The target is the AP-4 complex subunit sigma-1/sw-like protein from Daphnia.

Target sequence: MFRFCAISNLNGEVKFSHYFESVLCAVTNLEREVVQECLNTGDKQGVIKRSDCLAVFKREGILCVVIGAVPSANVNIASDLLHCFAFILTNHLKNKTEMQTVHNKEVIHNILTQMVRGSVLETRISHIPALHDFQMQGGSEY

Starting nanobody binder, numbered sequentially along the chain: QVQLVESGGGLVQAGGSLRLSCAASGSIASALLVGWYRQAPGKQRELVAAIMRPGSIIYADSVKGRFTLSRDNAKNTVYLQMNSLKPEDTAVYYCNVFSRTAYWGQGTQVTVSS

The predicted pose of the binder on its target:
């Protein structure tokens, strides 16, 4: 189950938040913590595993895109969502700045709503070996 | 190394229909995202519709209810059925396949007369 999508600057300031669940208040502090952890890795992309969250992230220029899910979420499905979203964000919306992110909020919400509706239902299509570009810091030694 | 060839464009009256096809030279079954973008003269290229794995279909708000995206994996072909066409749908339509990299077709012109 996906919980949130966040777009931050590289200082960790969240400029866009999308919640896939109606329960919002408990997620706000988690979102900030996860964004900061993603940025602290110094990596362009990766996976953060926590007891309360599974997160995937990708830096797009001066922005950081984060998708957070429940700890038991399928990392391959989360990675697919992240890569699709990042591609649409940069290639369709030409979204490179904080101001463009604020300007595009409604369109970004609509895109994310459409994306998650299908991905929650397709557990049979979880394997995409040619598209595993993400490696968790420390997890790849596994 | 995937080549994409669009077809089905042309001139049509407002309210009419067209069906675009995009034939791929390789398998698109494992692609992360497959769909259509469009670019009108002097405008930025914009998403029209895309199928993403695991099966979600995304439509631009301006085309919802009028356009239908589909694919035939056996033929490596993506289709865009465009109904109730409007002059503002006039653009070059590009097929796109995204996996680890993006592949784009050369484009097909759609012109909708009023």
């Amino acid at each position: 189950m996906f919980r949130f999508c966040a777009i931050s600057n590289l200082n960790g300031e969240v400029k866009f938040s999308h919640y896939f669940e109606s329960v919002l208040c408990a997620v706000t502090n988690l979102e900030r913590e996860v964004v900061q952890e993603c940025l602290n890795t110094g990596d362009k992309q990766g996976v953060i595993k926590r007891s309360d969250c599974l997160a995937v992230f990708k830096r797009e220029g001066i922005l950081c895109v984060v998708i957070g899910a429940v700890p038991s979420a399928n990392v391959n499905i989360a990675s697919d969502l992240l890569h699709c979203f990042a591609f649409i964000l940069t290639n369709h919306l030409k979204n490179k700045t904080e101001m463009q992110t604020v300007h595009n909020k409604e369109v970004i919400h609509n895109i994310l709503t459409q994306m998650v509706r299908g991905s929650v239902l397709e557990t049979r299509i979880s394997h995409i070996p040619a598209l595993h570009d993400f490696q968790m810091q420390g997890g790849s030694e596994y | 190394q995937v080549q994409l060839v669009e077809s089905g464009g042309g001139l049509v009256q407002a309210g009419g229909s067209l069906r675009l096809s995009c034939a791929a030279s390789g398998s698109i079954a494992s692609a992360l995202l497959v769909g259509w973008y469009r670019q009108a003269p002097g405008k930025q290229r914009e998403l029209v519709a895309a199928i993403m794995r695991p099966g979600s279909i995304i439509y631009a708000d301006s085309v919802k209810g009028r356009f239908t995206l589909s694919r035939d994996n056996a033929k490596n072909t993506v289709y865009l059925q465009m109904n109730s066409l409007k002059p503002e749908d006039t653009a070059v339509y590009y097929c796109n396949v995204f996996s680890r990299t993006a592949y784009w077709g050369q484009g097909t012109q759609v012109t909708v007369s009023s």

All structures and binding changes here are computed predictions, not measurements.

## Variant 1: position 98

True or false: Phe98 to Tyr, in the binder's CDR3, is predicted to favor binding. False; predicted binding is about the same. The pose shifts, but either ring rests against target His83 and Phe87, so the added hydroxyl seems merely tolerated. The starting design remains the parent, the best design so far.

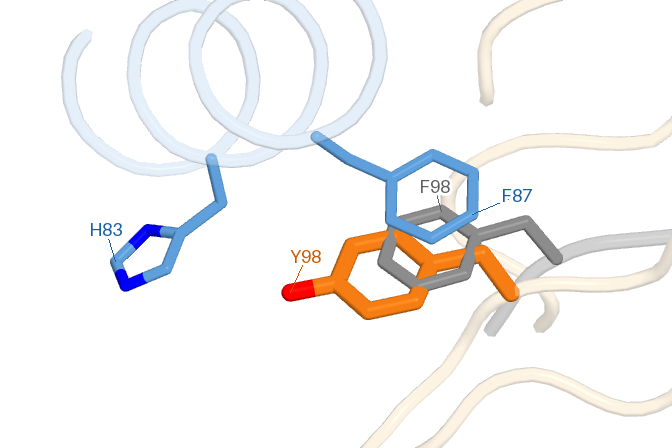
Phe98 to Tyr beside His83 and Phe87, with the old side chain gray, the new one orange and target residues blue. Dashes in these pictures mark polar contacts in a single prediction; the description keeps to bonds found in a majority of the models.

## Variant 2: positions 53 and 96

Is Arg53 to Trp in CDR2, with Asn96 to Trp in CDR3, an upgrade? No, a large predicted downgrade. In the parent, Arg53 lies against target Ile125 and Ile128, and Asn96 against target Phe87. The bulky rings may not fit, but the variant cannot be placed reliably enough to tell.

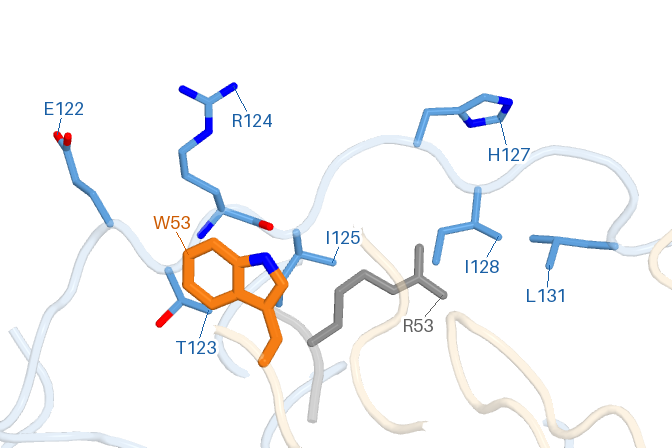
Arg53 to Trp near target Glu122, Ile125 and Ile128.

## Variant 3: positions 33 and 59

What is your verdict on Leu33 to Ala in CDR1, with Tyr59 to Leu in CDR2: help, hindrance or neither? A major predicted hindrance, with an uncertain pose. The parent's Leu33 touches target Cys84 and Ile88, while Tyr59 makes a backbone hydrogen bond to target Gln114. Leucine keeps those backbone atoms, and neither edit can be blamed alone.

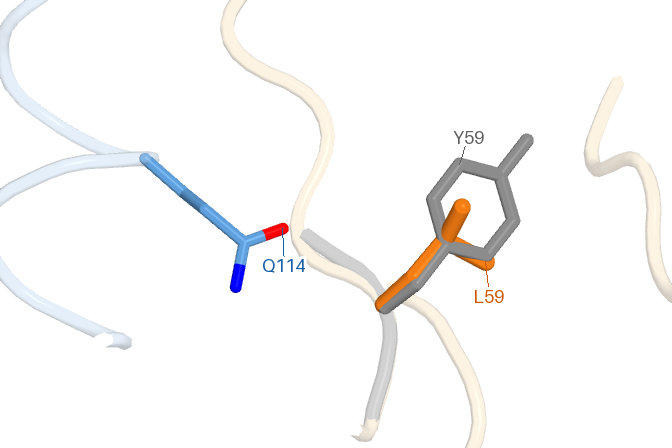
Tyr59 to Leu near target Gln114, overlaid on the parent's pose.

## Variant 4: positions 58 and 98

True or false: Ile58 to Leu in CDR2, with Phe98 to His, should favor binding. False; the pair is predicted to disfavor it. Ile58 normally meets target Gln114 and Met115, and Phe98 meets target His83 and Phe87. Altered branching or a more polar ring could loosen that packing, though no dependable pose emerges.

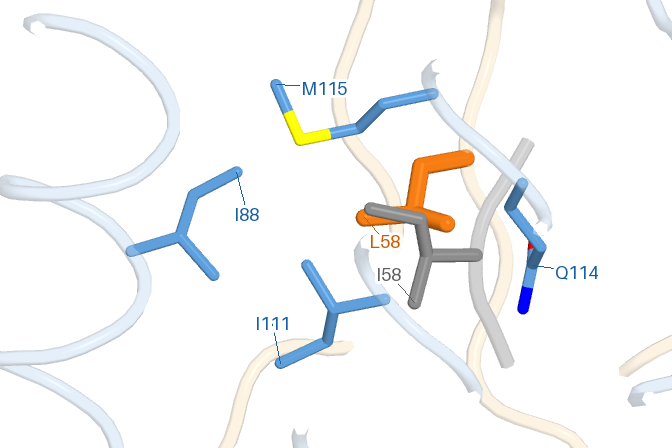
Ile58 to Leu among target Ile88, Ile111, Gln114 and Met115.

## Variant 5: positions 32 and 33

Is Leu32 to Val with Leu33 to Tyr, both in CDR1, an upgrade? No, a steep predicted downgrade. The leucines cover target Asp80, Cys84 and Ile88 along a helix. Valine may fall short or tyrosine may crowd the helix, but the new arrangement is unresolved.

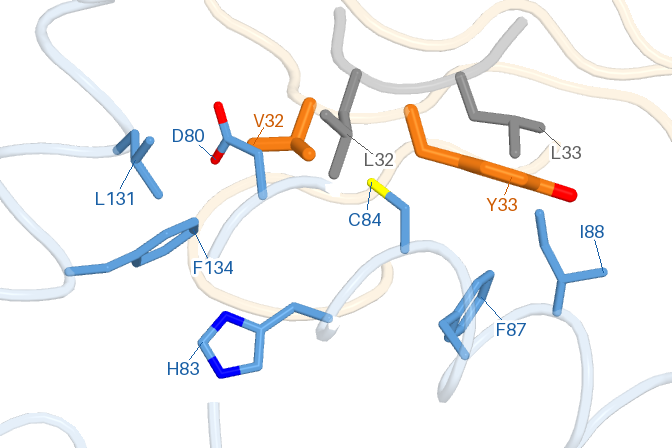
Leu32 to Val and Leu33 to Tyr near target Asp80, Cys84, Phe87 and Ile88.

## Variant 6: positions 52 and 54

Do Met52 to Phe and Pro54 to Ser, together in CDR2, help, hinder or do neither? They greatly hinder predicted binding and leave the pose in doubt. In the parent, Met52 nestles against target Cys84 and Met115, and Pro54 against target Ile125. A rigid ring might fit worse than flexible methionine, or serine might loosen the loop.

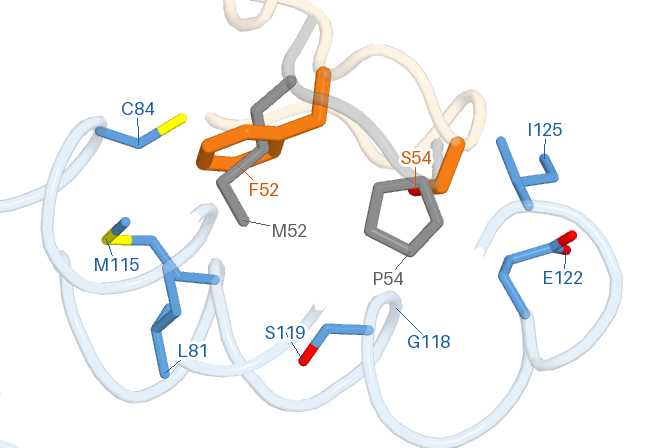
Met52 to Phe and Pro54 to Ser near target Cys84, Met115 and Ile125, overlaid on the parent's pose.

## Variant 7: positions 32 and 99

True or false: Leu32 to Ile, with Ser99 to Thr in CDR3, is expected to favor binding. True; predicted binding improves. Ile32 keeps the contact with target Asp80 and adds Cys84, while position 99 has no consistent target contact before or after.

As the pose shifts, binder Leu33 reaches target Phe87, and binder Arg100 gains a hydrogen bond to target Ser79 and a salt bridge to Asp80. The pair may seat both loops better against the helix. This variant becomes the parent.

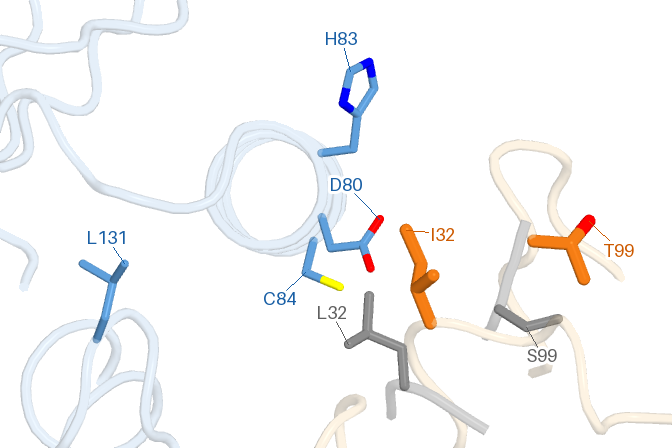
Leu32 to Ile and Ser99 to Thr, with target Asp80, His83 and Cys84.

## Variant 8: positions 33 and 98

Is Leu33 to Ser with Phe98 to Tyr an upgrade? Yes, a predicted upgrade, and both edits carry forward. Leu33 contacts target Cys84, Phe87 and Ile88, whereas serine only grazes Cys84. Tyr98 stays on target His83 and Phe87.

Elsewhere, binder Leu47 picks up target Ile88, binder Ile58 picks up target Ile111, and binder Tyr37 trades target His92 for Asn91. Binder Arg100 loses its salt bridge. Since Tyr98 alone was neutral earlier, the small serine may be letting its neighbors settle closer, though it is not tested alone.

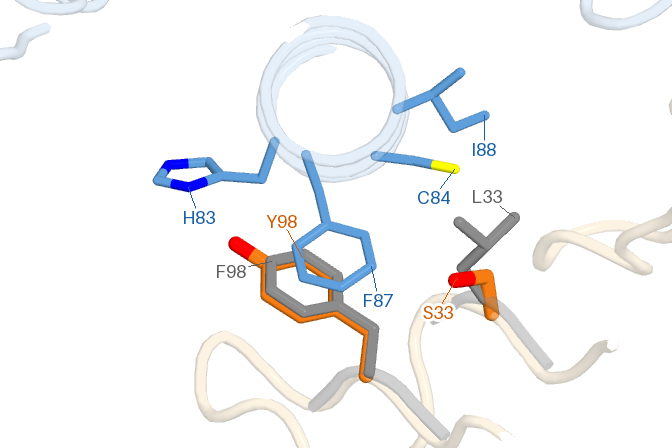
Leu33 to Ser and Phe98 to Tyr beside target His83, Cys84, Phe87 and Ile88.

## Variant 9: position 56

How would you judge Ser56 to Thr in CDR2: help, hindrance or neither? Neither, really, in the prediction. Threonine still touches target Met115 but loses serine's hydrogen bond to that residue's backbone, and binder Ile58 slips off target Ile111. That bond appears dispensable here. The parent keeps Ser56.

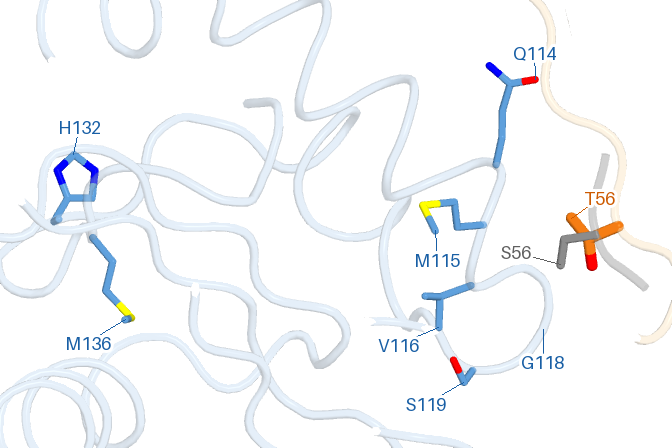
Ser56 to Thr near target Gln114, Met115 and Gly118.

## Variant 10: position 53

True or false: Arg53 to Gln would favor predicted binding. False; it strongly disfavors it. In the current parent, Arg53 forms a salt bridge with target Asp80, which shorter, neutral glutamine cannot reproduce. The variant's pose is unreliable, but this lone edit suggests that arginine's charge, reach or both matter.

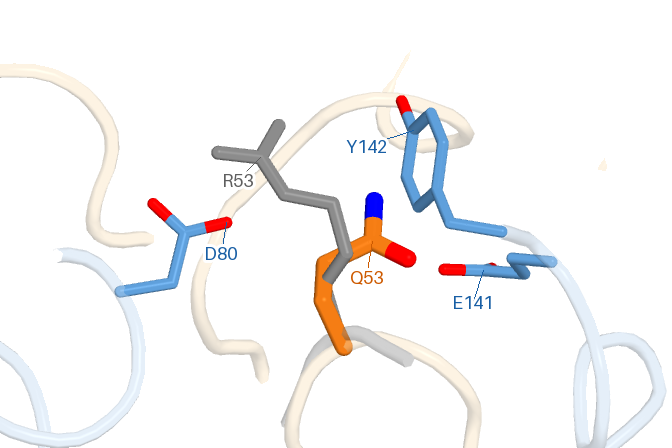
Arg53 to Gln near target Asp80, overlaid on the parent's pose.

## Variant 11: position 33

Is Ser33 to Asn an upgrade? No, a severe predicted downgrade. Asparagine presses on target Cys84, which serine only brushes, and binder Tyr37 loses target Asn91. More contact need not be better: the larger polar group may be awkward to bury against the helix.

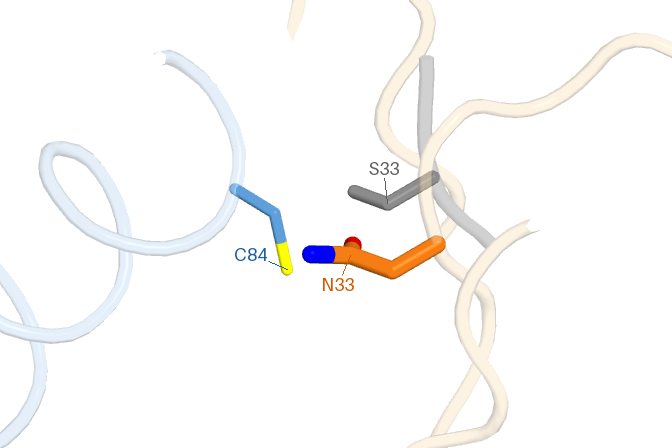
Ser33 to Asn beside target Cys84.

## Variant 12: position 54

Is Pro54 to Thr a help, a hindrance or neither? A predicted help, and this variant becomes the parent. By now Pro54 only skims target Ser119. With threonine the pose shifts, and the side chain settles against target Ile125 and Ile128. Its methyl group plausibly suits this hydrophobic loop patch, and losing proline may free the backbone to reach it.

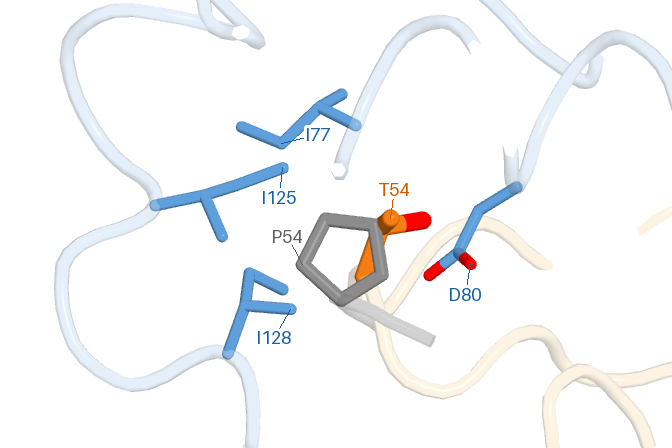
Pro54 to Thr near target Ile125 and Ile128, with the old binder overlaid on the new pose.

## Variant 13: positions 59 and 98

True or false: Tyr59 to His with Tyr98 to Ser is predicted to favor binding. False; predicted binding falls sharply, with no trustworthy pose. Histidine could in principle keep the backbone bond to target Gln114, but serine has no ring to lay on target His83 and Phe87. That loss is a plausible cause, although either edit could contribute.

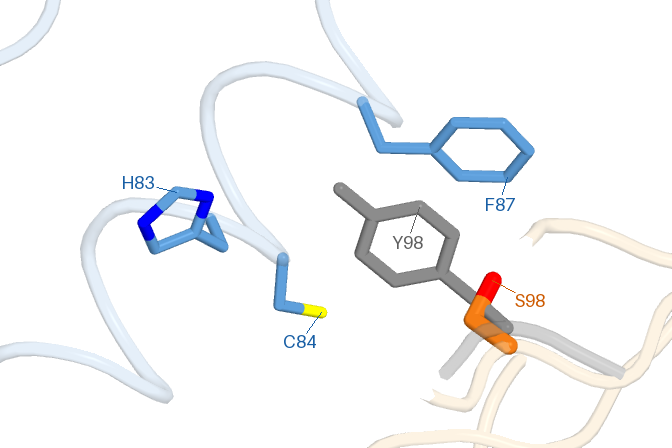
Tyr98 to Ser near target His83, Cys84 and Phe87, overlaid on the parent's pose.

## Variant 14: positions 27 and 56

Is Ser27 to Asp in CDR1, with Ser56 to Tyr, an upgrade? No, a large predicted downgrade. Position 27 makes no regular target contact either way. Tyr56 gives up serine's hydrogen bond and packing with target Met115 for contacts with Gly118 and Glu122. The pose shifts and binder Met52 leaves target Leu81. Since threonine loses the same bond harmlessly, bulk is a likelier problem, though Asp27 may share the blame.

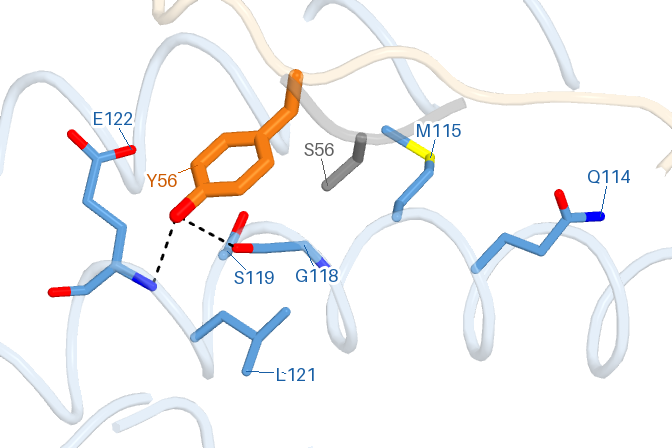
Ser56 to Tyr near target Met115, Gly118 and Glu122.

## Variant 15: position 30

What is your verdict on Ser30 to Asp in CDR1: help, hindrance or neither? A serious predicted hindrance, and the placement becomes uncertain. Ser30 has no stable target contact, so the contacts do not explain this. Repulsion from nearby target Asp133 is one possibility.

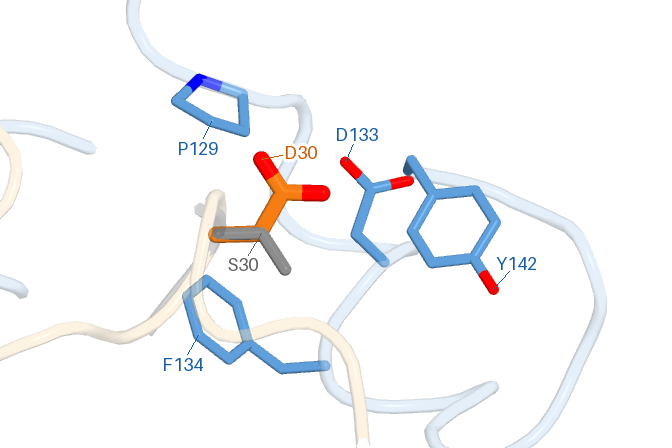
Ser30 to Asp near target Pro129, Asp133 and Phe134, overlaid on the parent's pose.

## Variant 16: positions 31 and 53

True or false: Ala31 to Asp in CDR1, with Arg53 to Glu, should favor binding. False; the prediction is far worse, with no clear pose. Ala31 has no lasting target contact, but Arg53 pairs with target Asp80 and leans on Ile128. Glutamate would turn that attraction into repulsion, consistent with the glutamine result, although Asp31 may also hurt.

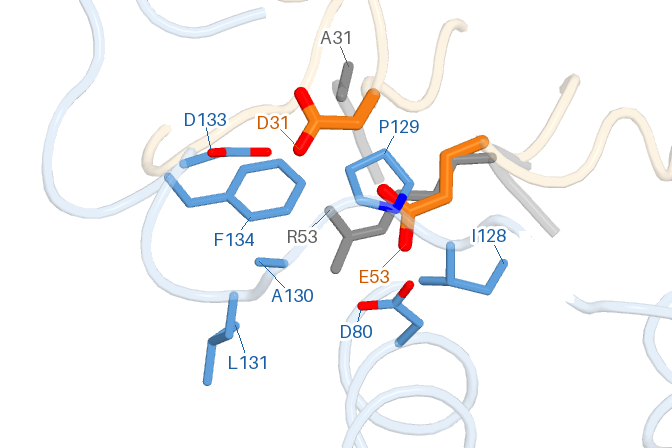
Ala31 to Asp and Arg53 to Glu near target Asp80, Ile128 and Asp133, overlaid on the parent's pose.

## Variant 17: positions 32 and 100

Is Ile32 to Asn with Arg100 to Ser in CDR3 an upgrade? No, a marked predicted downgrade. In the parent, Ile32 covers target Asp80 and Cys84, while Arg100 hydrogen-bonds to target Ser79 and lies along His83. Losing a nonpolar surface and a long arm could loosen the hold on this helix, though the variant's pose is too uncertain to show it.

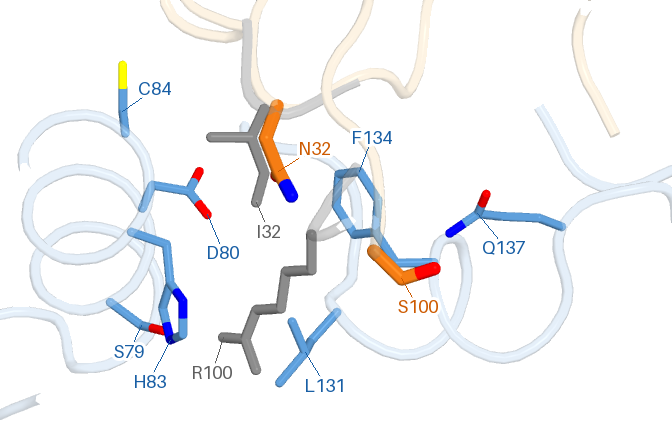
Ile32 to Asn and Arg100 to Ser near target Ser79, Asp80, His83 and Cys84, overlaid on the parent's pose.

## Variant 18: positions 30 and 98

Would Ser30 to Leu with Tyr98 to Trp help, hinder or do neither? They hinder predicted binding heavily, leaving no convincing pose. Tryptophan may be too large for tyrosine's place on target His83 and Phe87. However, Ser30 has already proved sensitive despite lacking steady contacts, so either edit could be responsible.

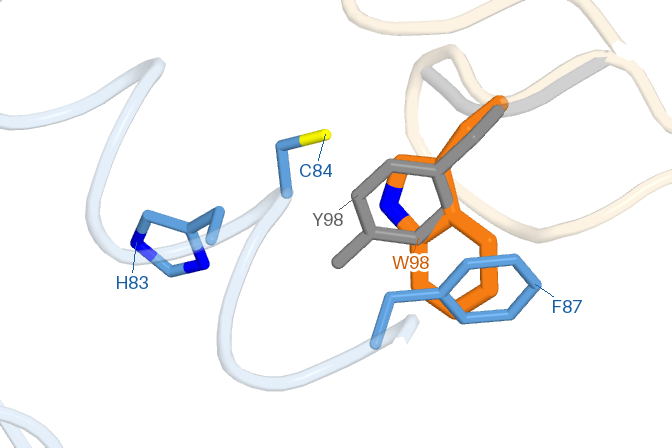
Tyr98 to Trp near target His83, Cys84 and Phe87, overlaid on the parent's pose.

## What this target wants

The best design is variant 12, carrying Leu32 to Ile, Leu33 to Ser, Pro54 to Thr, Phe98 to Tyr and Ser99 to Thr. Its interface is modelled confidently, and its predicted binding is far better than the starting design's.

Final sequence: QVQLVESGGGLVQAGGSLRLSCAASGSIASAISVGWYRQAPGKQRELVAAIMRTGSIIYADSVKGRFTLSRDNAKNTVYLQMNSLKPEDTAVYYCNVYTRTAYWGQGTQVTVSS

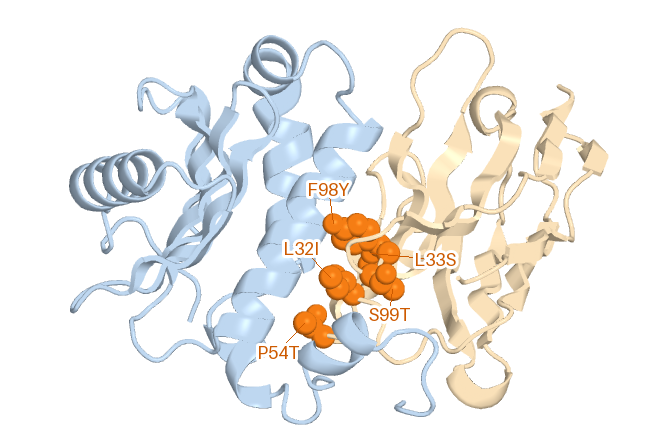
The final complex, with the target pale blue, the binder pale orange and side chains that differ from the start as orange spheres.

The predictions favor close packing along the target helix from Ser79 to His92. That means a branched nonpolar Ile at binder position 32, a small Ser at 33, flexible Met at 52, and Phe or Tyr at 98. Binder Tyr37, Asn96, Ala102 and Trp104 gather around target Phe87, while Leu47 meets target Ile88 and His92. Long, positive arginines suit the Ser79 and Asp80 end, with the firmest evidence at binder position 53 and less direct support at 100.

Beyond that helix, the predictions favor binder Thr54 against target Ile125 and Ile128, and a small Ser or Thr at 56 against target Met115. Binder Ile58 covers target Ile111, Gln114 and Met115, flanked by hydrogen bonds from the Tyr59 backbone to target Gln114 and from binder Asp61 to target Asn110.

The clearest things to avoid, each predicted to be costly alone, are Gln at binder position 53, Asn at 33 and Asp at 30. Other added acids and oversized rings also fare poorly, though only in paired edits.